Designing a nanobody against a Microcystis pentapeptide repeat protein

The target is a pentapeptide repeat-containing protein from Microcystis.

Target sequence, possibly a single domain: MTDADLSGADLNRVNLSGARLSRAHLIGAHLRRANLSGADLSRADLSGADLSDAILSGADLSDAYLTDADLSRANLEGTKMPEGWEFIVRDR

Starting nanobody, numbered sequentially along the chain: QVQLVESGGGLVQAGGSLRLSCAASGFTVSTKSMYWYRQAPGKEREWVAAILGRRGETRYADSVKGRFTISRDNAKNTVYLQMNSLKPEDTAVYYCNVNLKPSDGYKETYWGQGTQVTVSA

Computed backbone of the complex, before any changes:
Amino acid sequence: MTDADLSGADLNRVNLSGARLSRAHLIGAHLRRANLSGADLSRADLSGADLSDAILSGADLSDAYLTDADLSRANLEGTKMPEGWEFIVRDR
Amino acid sequence: QVQLVESGGGLVQAGGSLRLSCAASGFTVSTKSMYWYRQAPGKEREWVAAILGRRGETRYADSVKGRFTISRDNAKNTVYLQMNSLKPEDTAVYYCNVNLKPSDGYKETYWGQGTQVTVSA
Repeated sequence: MTDADLSGADLNRVNLSGARLSRAHLIGAHLRRANLSGADLSRADLSGADLSDAILSGADLSDAYLTDADLSRANLEGTKMPEGWEFIVRDR
Repeated sequence: QVQLVESGGGLVQAGGSLRLSCAASGFTVSTKSMYWYRQAPGKEREWVAAILGRRGETRYADSVKGRFTISRDNAKNTVYLQMNSLKPEDTAVYYCNVNLKPSDGYKETYWGQGTQVTVSA
């Protein structure tokens, strides 16, 4: 799944726990309520993605792009977040 | 009421250009992420381009990169898709899209009715 092109994909409520999604293209992806716990999302482009209510606990978002992403009510416990993410996301 | 109206589609020969417009009402485009999608006959709708948030960063699907440009005119509350070097594979109905969040709710997805682009060989 490294470098996967999933931009615009409907992935609401899917189970992607532990997924290897480093450098994935997820621009505008629908990930509402998705389980991404422990996933490797390092360097992924999640700009514009809907991650509302997603489970991202323990996920690695180091160097990910989160421009205008919606992280409302997401579980971020233990998540590695990219620097400055709170000034870039649409909703938290 | 939120409304998106696409226009500018038509029939064009391969190698030609078209500019699509998406006129928005009920919200202001200047601060929102807005998207173009397309759907060819018998295929699933696929993402084409995005203009992201207030900063207006742009992203493109690999299949259109270098040929298509998304832009917006905030004064006209309109998003554009400039399509150059068109190929028969670009034939599809093109839709613009926004996802808006009421203050207490989840984002709701809004689509226009689409505009047909047909590229002849």

All structures and binding effects described here are computed, and none has been measured.

1. What does p.Lys107Tyr do in the nanobody's CDR3? Result: The swap is predicted to weaken binding, so the starting nanobody remains the working design. Lys107 rests against target Asp70, whereas the mutant cannot be placed on the target with confidence. A bulky, neutral ring may suit this acidic patch less well than a flexible, positive chain.

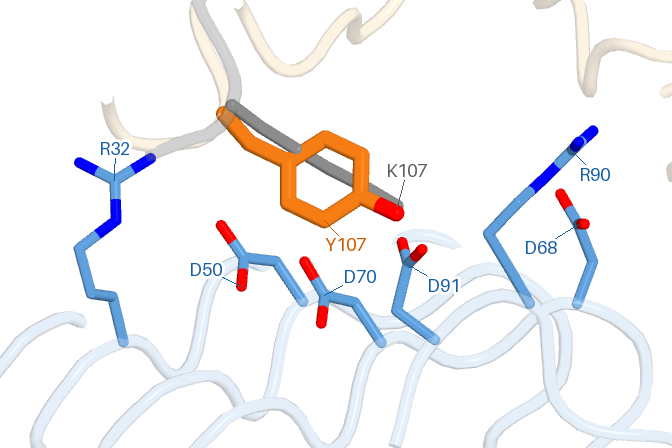
Close-up of p.Lys107Tyr laid onto the working design's pose, with the old side chain gray, the new one orange and target residues, including Asp50, Asp68 and Asp70, blue. The close-ups each come from a single predicted structure, whose polar contacts are dashed; a bond that most other predictions lack is treated as absent in the text.

2. How does p.Tyr35Thr fare in CDR1? Result: It is disfavored by the calculation and set aside. Tyr35 lies against target Gly28 and hydrogen-bonds to the backbone of target Gly48; with threonine, no reliable complex emerges. Glycines leave the backbone exposed for a ring to cover, and threonine is probably too short to do so.

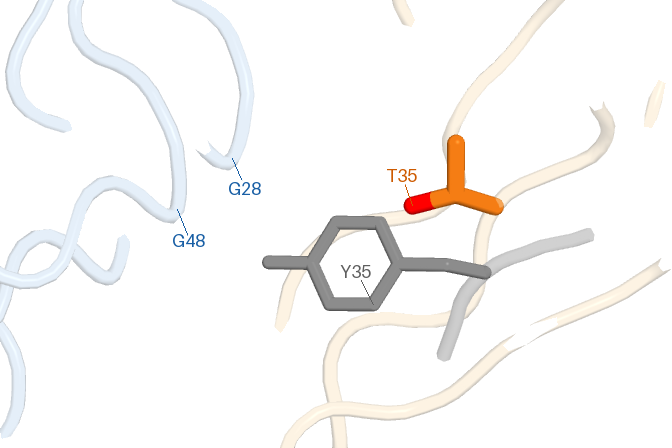
The p.Tyr35Thr swap beside target Gly28 and Gly48.

3. What follows from p.Arg59Tyr + p.Lys101Asp, in CDR2 and CDR3? Result: Predicted binding weakens, and neither swap is kept. Arg59 touches target Ile27, forms a salt bridge with target Asp45 and hydrogen-bonds to target Ser47. Lys101 hydrogen-bonds to target Ser72 but sits near the like charge of target Arg73. Losing the salt bridge may outweigh any relief of that repulsion, although the mutant's position is uncertain and the swaps cannot be judged separately.

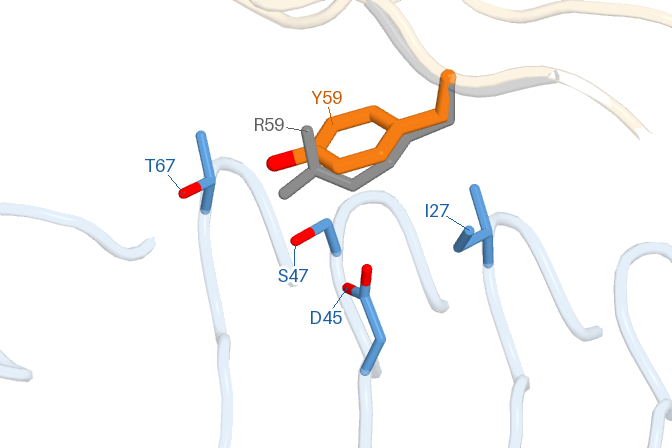
The p.Arg59Tyr swap laid onto the working design's pose, with target Ile27, Asp45, Ser47 and Thr67.

4. What is the effect of p.Tyr106Met in CDR3? Result: The calculation disfavors it, leaving the working design unchanged. Tyr106 leans on target Arg32 and hydrogen-bonds to target Asp53. The mutant has no dependable binding geometry, perhaps because methionine offers neither a flat face for the arginine nor a hydroxyl.

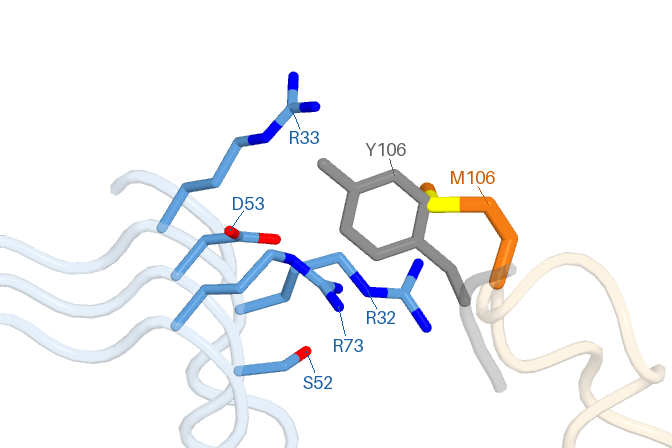
The p.Tyr106Met swap near target Arg32, Arg33, Asp53 and Arg73.

5. What happens with p.Tyr35Ser in CDR1? Result: This mutant is predicted to bind more weakly and is dropped. The tyrosine's contacts with target Gly28 and Gly48 give way to an uncertain arrangement of the two proteins. Serine and threonine both retain a hydroxyl, which suggests that this group cannot substitute for the ring's size and reach.

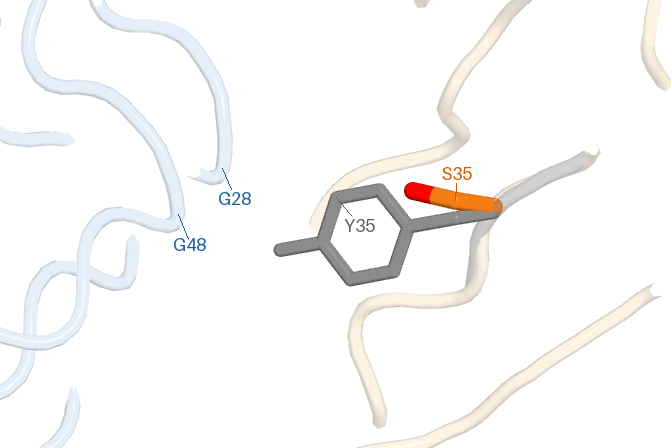
The p.Tyr35Ser swap laid onto the working design's pose, with target Gly28 and Gly48.

6. How does p.Leu52Met + p.Lys101Asn, in CDR2 and CDR3, compare with the working design? Result: The pair is disfavored by the calculation and is not carried forward. Leu52 sits against target Ser47, and Lys101 bonds to target Ser72. Methionine is more flexible than leucine and asparagine is shorter than lysine, so either contact could suffer, but the modelled complex is too uncertain to say which.

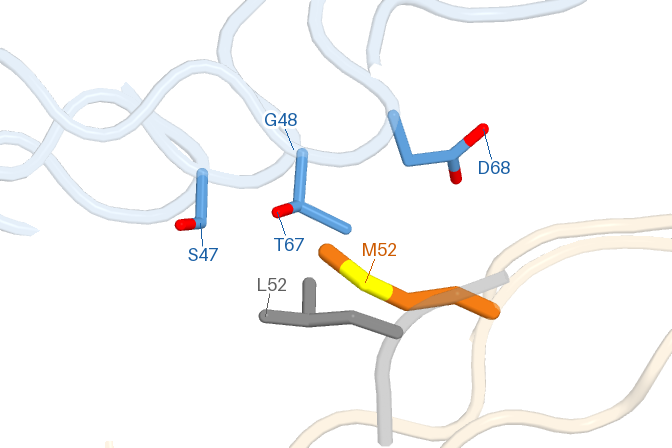
The p.Leu52Met swap with target Ser47, Gly48, Thr67 and Asp68.

7. What comes of p.Glu57Trp + p.Lys107Glu, in CDR2 and CDR3? Result: Together they are predicted to weaken binding, and the working design stands. Glu57 only grazes target Thr67, while Lys107 meets target Asp70. The mutant finds no convincing placement. Glutamate beside an aspartate would plausibly be repelled, though the large tryptophan may also contribute.

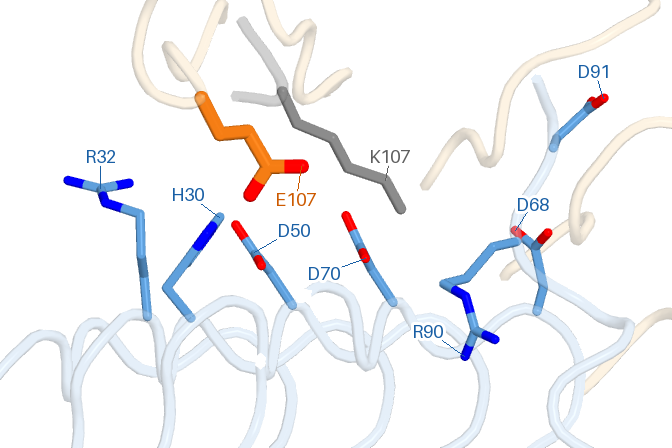
The p.Lys107Glu swap among target residues including Asp50, Asp68, Asp70 and Asp91.

8. What does p.Gly53Tyr + p.Tyr106Glu do in CDR2 and CDR3? Result: The calculation disfavors the mutant, and it is discarded. Binder Gly53 lightly touches target Asp68, and Tyr106 engages target Arg32 and Asp53. The new contacts cannot be read with confidence. Crowding where the glycine was and loss of the ring at binder position 106 are both possible causes.

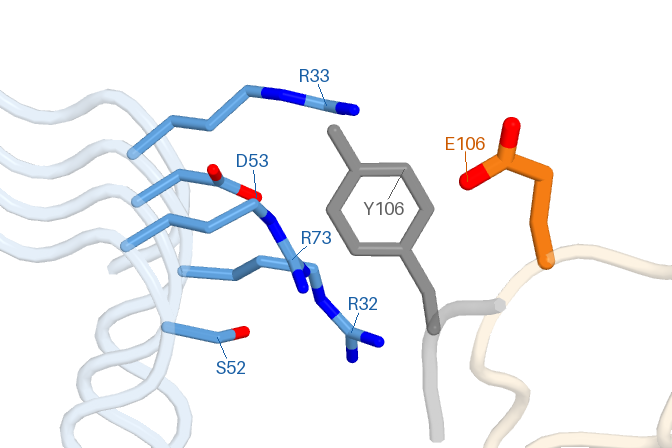
The p.Tyr106Glu swap near target Arg32, Arg33, Asp53 and Arg73.

9. How does p.Thr109Ser fare in CDR3? Result: It is predicted to strengthen binding, and this mutant becomes the working design. Thr109 has no steady contact with the target, while serine, smaller by a methyl group, just brushes target His30. So faint a contact does not explain the gain.

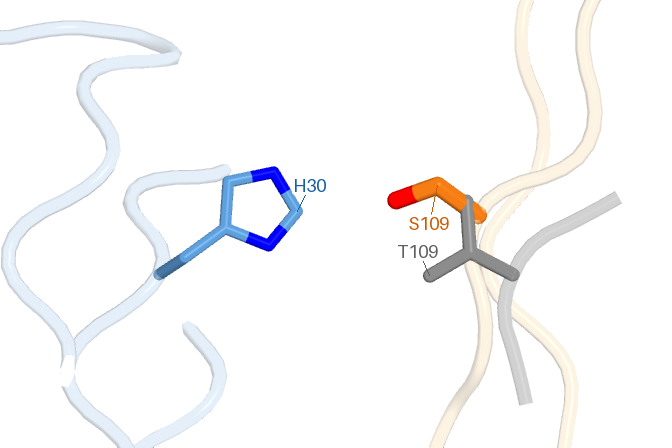
The p.Thr109Ser swap beside target His30.

10. What follows from p.Pro102Lys + p.Lys107Asn, both in CDR3? Result: The calculation strongly favors the pair, and both join the working design. Where Lys107 simply rests on target Asp70, Asn107 hydrogen-bonds to target Asp50 and Asp70 and fits against the former. Binder position 102 has no steady target contact before or after. Elsewhere, Lys101 gains a salt bridge with target Asp91 and is no longer close to target Arg73, which now bonds to the backbone of binder Gly105. Binder Glu57 settles against target Thr67, while Tyr106 loses its hold on target Asp53. The short amide seems well suited to donating hydrogen bonds to the aspartates, but removing proline may also reshape the loop, so the credit belongs to the pair.

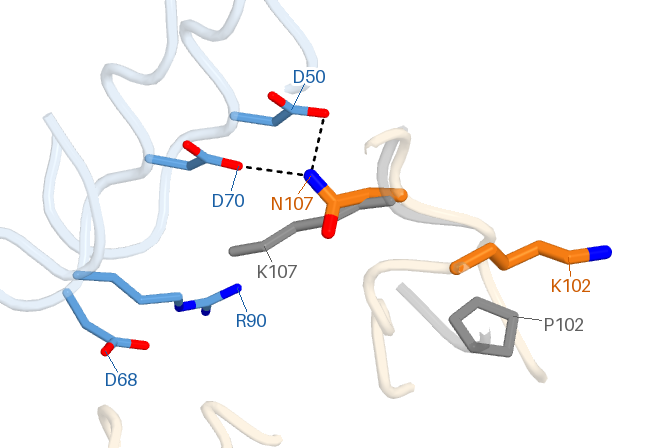
The p.Pro102Lys + p.Lys107Asn swaps with target Asp50, Asp68, Asp70 and Arg90.

11. What is the effect of p.Leu52Ile + p.Ser109Asp, in CDR2 and CDR3? Result: Binding is predicted to weaken, so Leu52 and Ser109 stay. Ile52 keeps the contact with target Ser47 and also reaches target Thr67. Asp109 hydrogen-bonds to target His30, as binder Asn99 now does to target Arg90. However, binder Glu57 loses its hydrogen bond and packing with target Thr67, and Lys101 loses its salt bridge with target Asp91. These indirect losses may outweigh the new contacts.

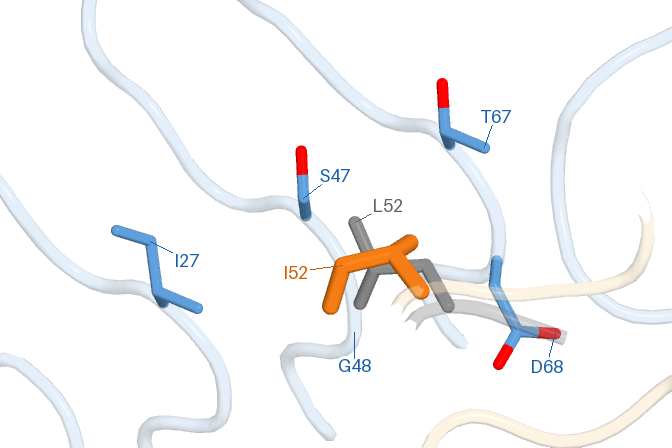
The p.Leu52Ile swap with target residues including Ile27, Ser47 and Thr67.

12. What happens with p.Ser33Gly + p.Arg55Lys, in CDR1 and CDR2? Result: The mutant is heavily disfavored by the calculation and is not kept. Binder Ser33 hydrogen-bonds to target Asp68, while Arg55 bonds to the backbone of target Phe87 and lies along target Ile88. Neither replacement keeps a steady contact. Glycine lacks the hydroxyl and lysine lacks arginine's broad, flat donor group, so either loss could matter.

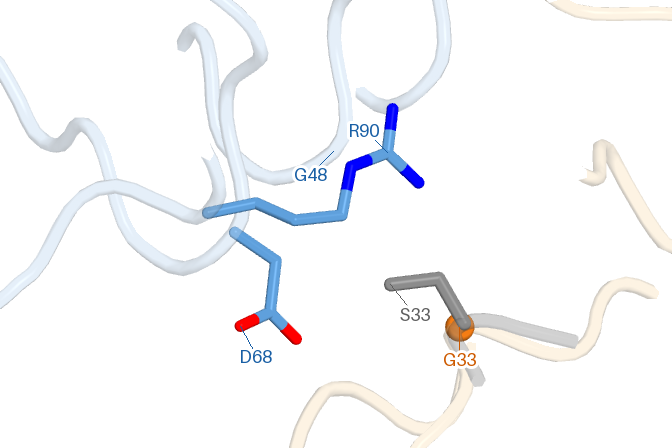
The p.Ser33Gly swap near target Gly48, Asp68 and Arg90.

13. What comes of p.Lys32Gln + p.Tyr35Phe, both in CDR1? Result: The swaps are predicted to strengthen binding and enter the working design. Binder Lys32 has no steady contact at this stage, and Gln32 only skims target Arg90. Phe35 still covers target Gly28 but gives up the hydrogen bond to target Gly48. Read alongside the threonine and serine mutants, this suggests that the ring matters more than the hydroxyl. A neutral glutamine may also sit more easily near the arginine, but neither swap is tested alone.

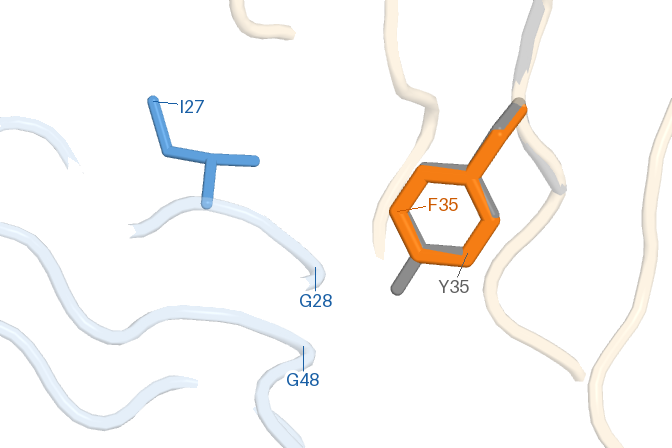
The p.Tyr35Phe swap with target Ile27, Gly28 and Gly48.

14. How does p.Lys101Arg + p.Asn107Lys fare in CDR3? Result: Predicted binding weakens sharply, and the working design is unchanged. Like Lys101, Arg101 forms a salt bridge with target Asp70 and bonds to target Ser72, but it loses the bridge to target Asp91 and approaches target Arg73. Lys107 trades the asparagine's hydrogen bonds to target Asp50 and Asp70 for a salt bridge with the latter, and comes near target Arg90. The arginines bordering this acidic patch probably penalize misplaced positive charge.

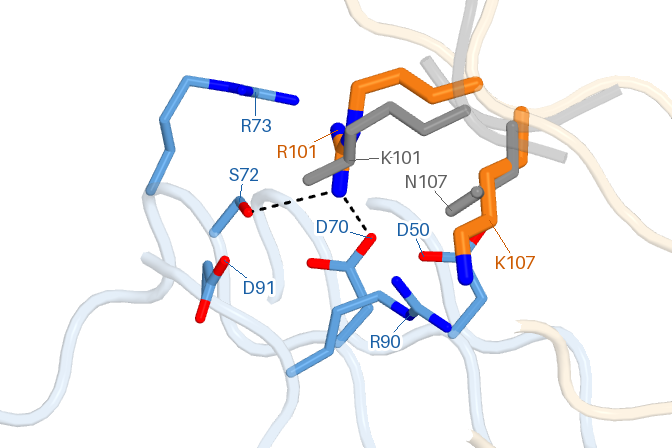
The p.Lys101Arg + p.Asn107Lys swaps with target Asp50, Asp70, Ser72, Arg73, Arg90 and Asp91.

15. What does p.Lys101Arg + p.Tyr106Ser do in CDR3? Result: It is strongly disfavored by the calculation, and both swaps are dropped. Arg101 keeps its links to target Asp70 and Ser72, but again misses target Asp91, and lies close to target Arg73 and Arg90. Ser106 loses the tyrosine's contact with target Arg32. A backbone hydrogen bond to target Arg90 also shifts from binder Thr31 to Asn99. Charge repulsion and the missing ring may both contribute.

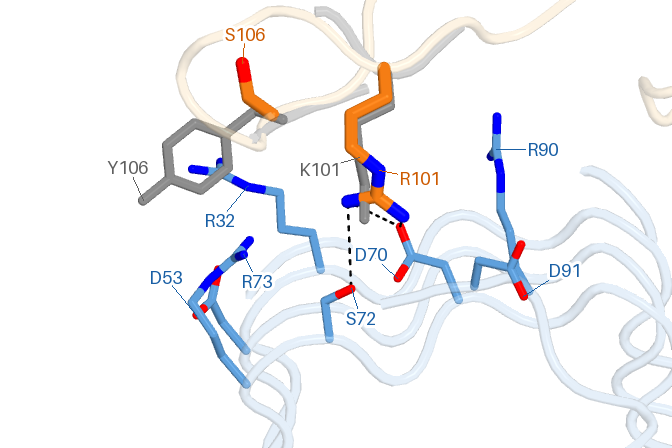
The p.Lys101Arg + p.Tyr106Ser swaps with target residues including Arg32, Asp70, Arg73, Arg90 and Asp91.

16. What is the effect of p.Gly53Leu in CDR2? Result: The swap is predicted to weaken binding greatly, so glycine stays. Gly53 makes only glancing contact with target Asp68 and Arg90, while Leu53 bonds to that aspartate through its backbone. Binder Arg54 now meets target Ile88, and binder Asn99 and Asn107 bond to target Arg90. In exchange, binder Thr31 loses its backbone bond to that arginine, and Glu57 lets go of target Thr67. The contacts alone do not explain so large a drop; the loop may need glycine's small size or backbone freedom.

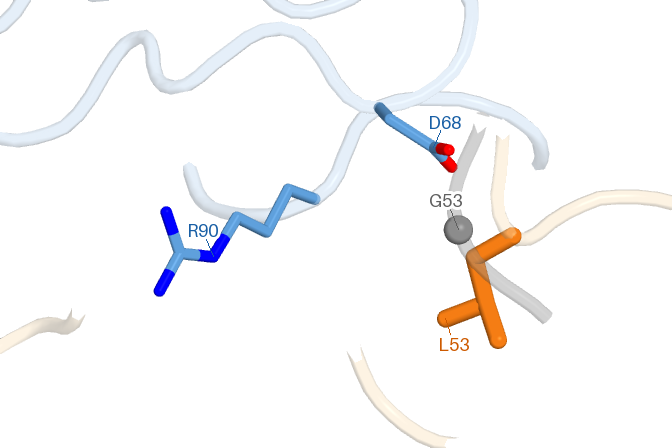
The p.Gly53Leu swap beside target Asp68 and Arg90.

The best design overall is mutant 13, which the calculation strongly favors over the starting nanobody and places on the target with confidence. It carries p.Lys32Gln + p.Tyr35Phe + p.Pro102Lys + p.Lys107Asn + p.Thr109Ser.

Final sequence: QVQLVESGGGLVQAGGSLRLSCAASGFTVSTQSMFWYRQAPGKEREWVAAILGRRGETRYADSVKGRFTISRDNAKNTVYLQMNSLKPEDTAVYYCNVNLKKSDGYNESYWGQGTQVTVSA

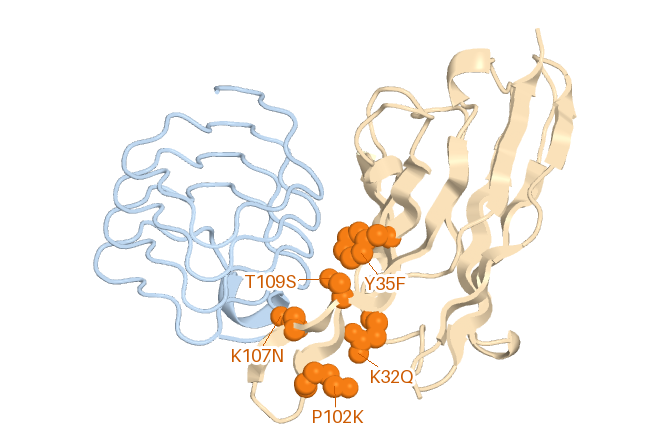
The whole final complex, with the target pale blue, the nanobody pale orange and the side chains that differ from the start as orange spheres.

Against this target, the predictions favor aromatic cover for the surface of small and nonpolar residues: binder Phe35 on target Gly28, framework Tyr37 on target Gly8, and framework Trp47 on target Ser7 and Ile27, though the framework positions are never varied. Binder Leu52 on target Ser47 and the Tyr106 ring on target Arg32 extend that packing.

For the target's aspartates, the predictions favor precisely placed donors and charges: binder Ser33 for Asp68, Arg59 for Asp45, Lys101 for Asp70 and Asp91, and neutral Asn107 for Asp50 and Asp70. Binder Glu57 holds target Thr67, while the backbones of binder Thr31 and Gly105 meet target Arg90 and Arg73, respectively. Small residues are preferred at binder positions 53 and 109.

The calculation argues most directly against removing the ring at binder position 35 or 106, or adding bulk with leucine at 53 or tyrosine at 107. Paired swaps also suggest avoiding a charged residue at 107, a replacement for Lys101, or the joint loss of Ser33 and Arg55.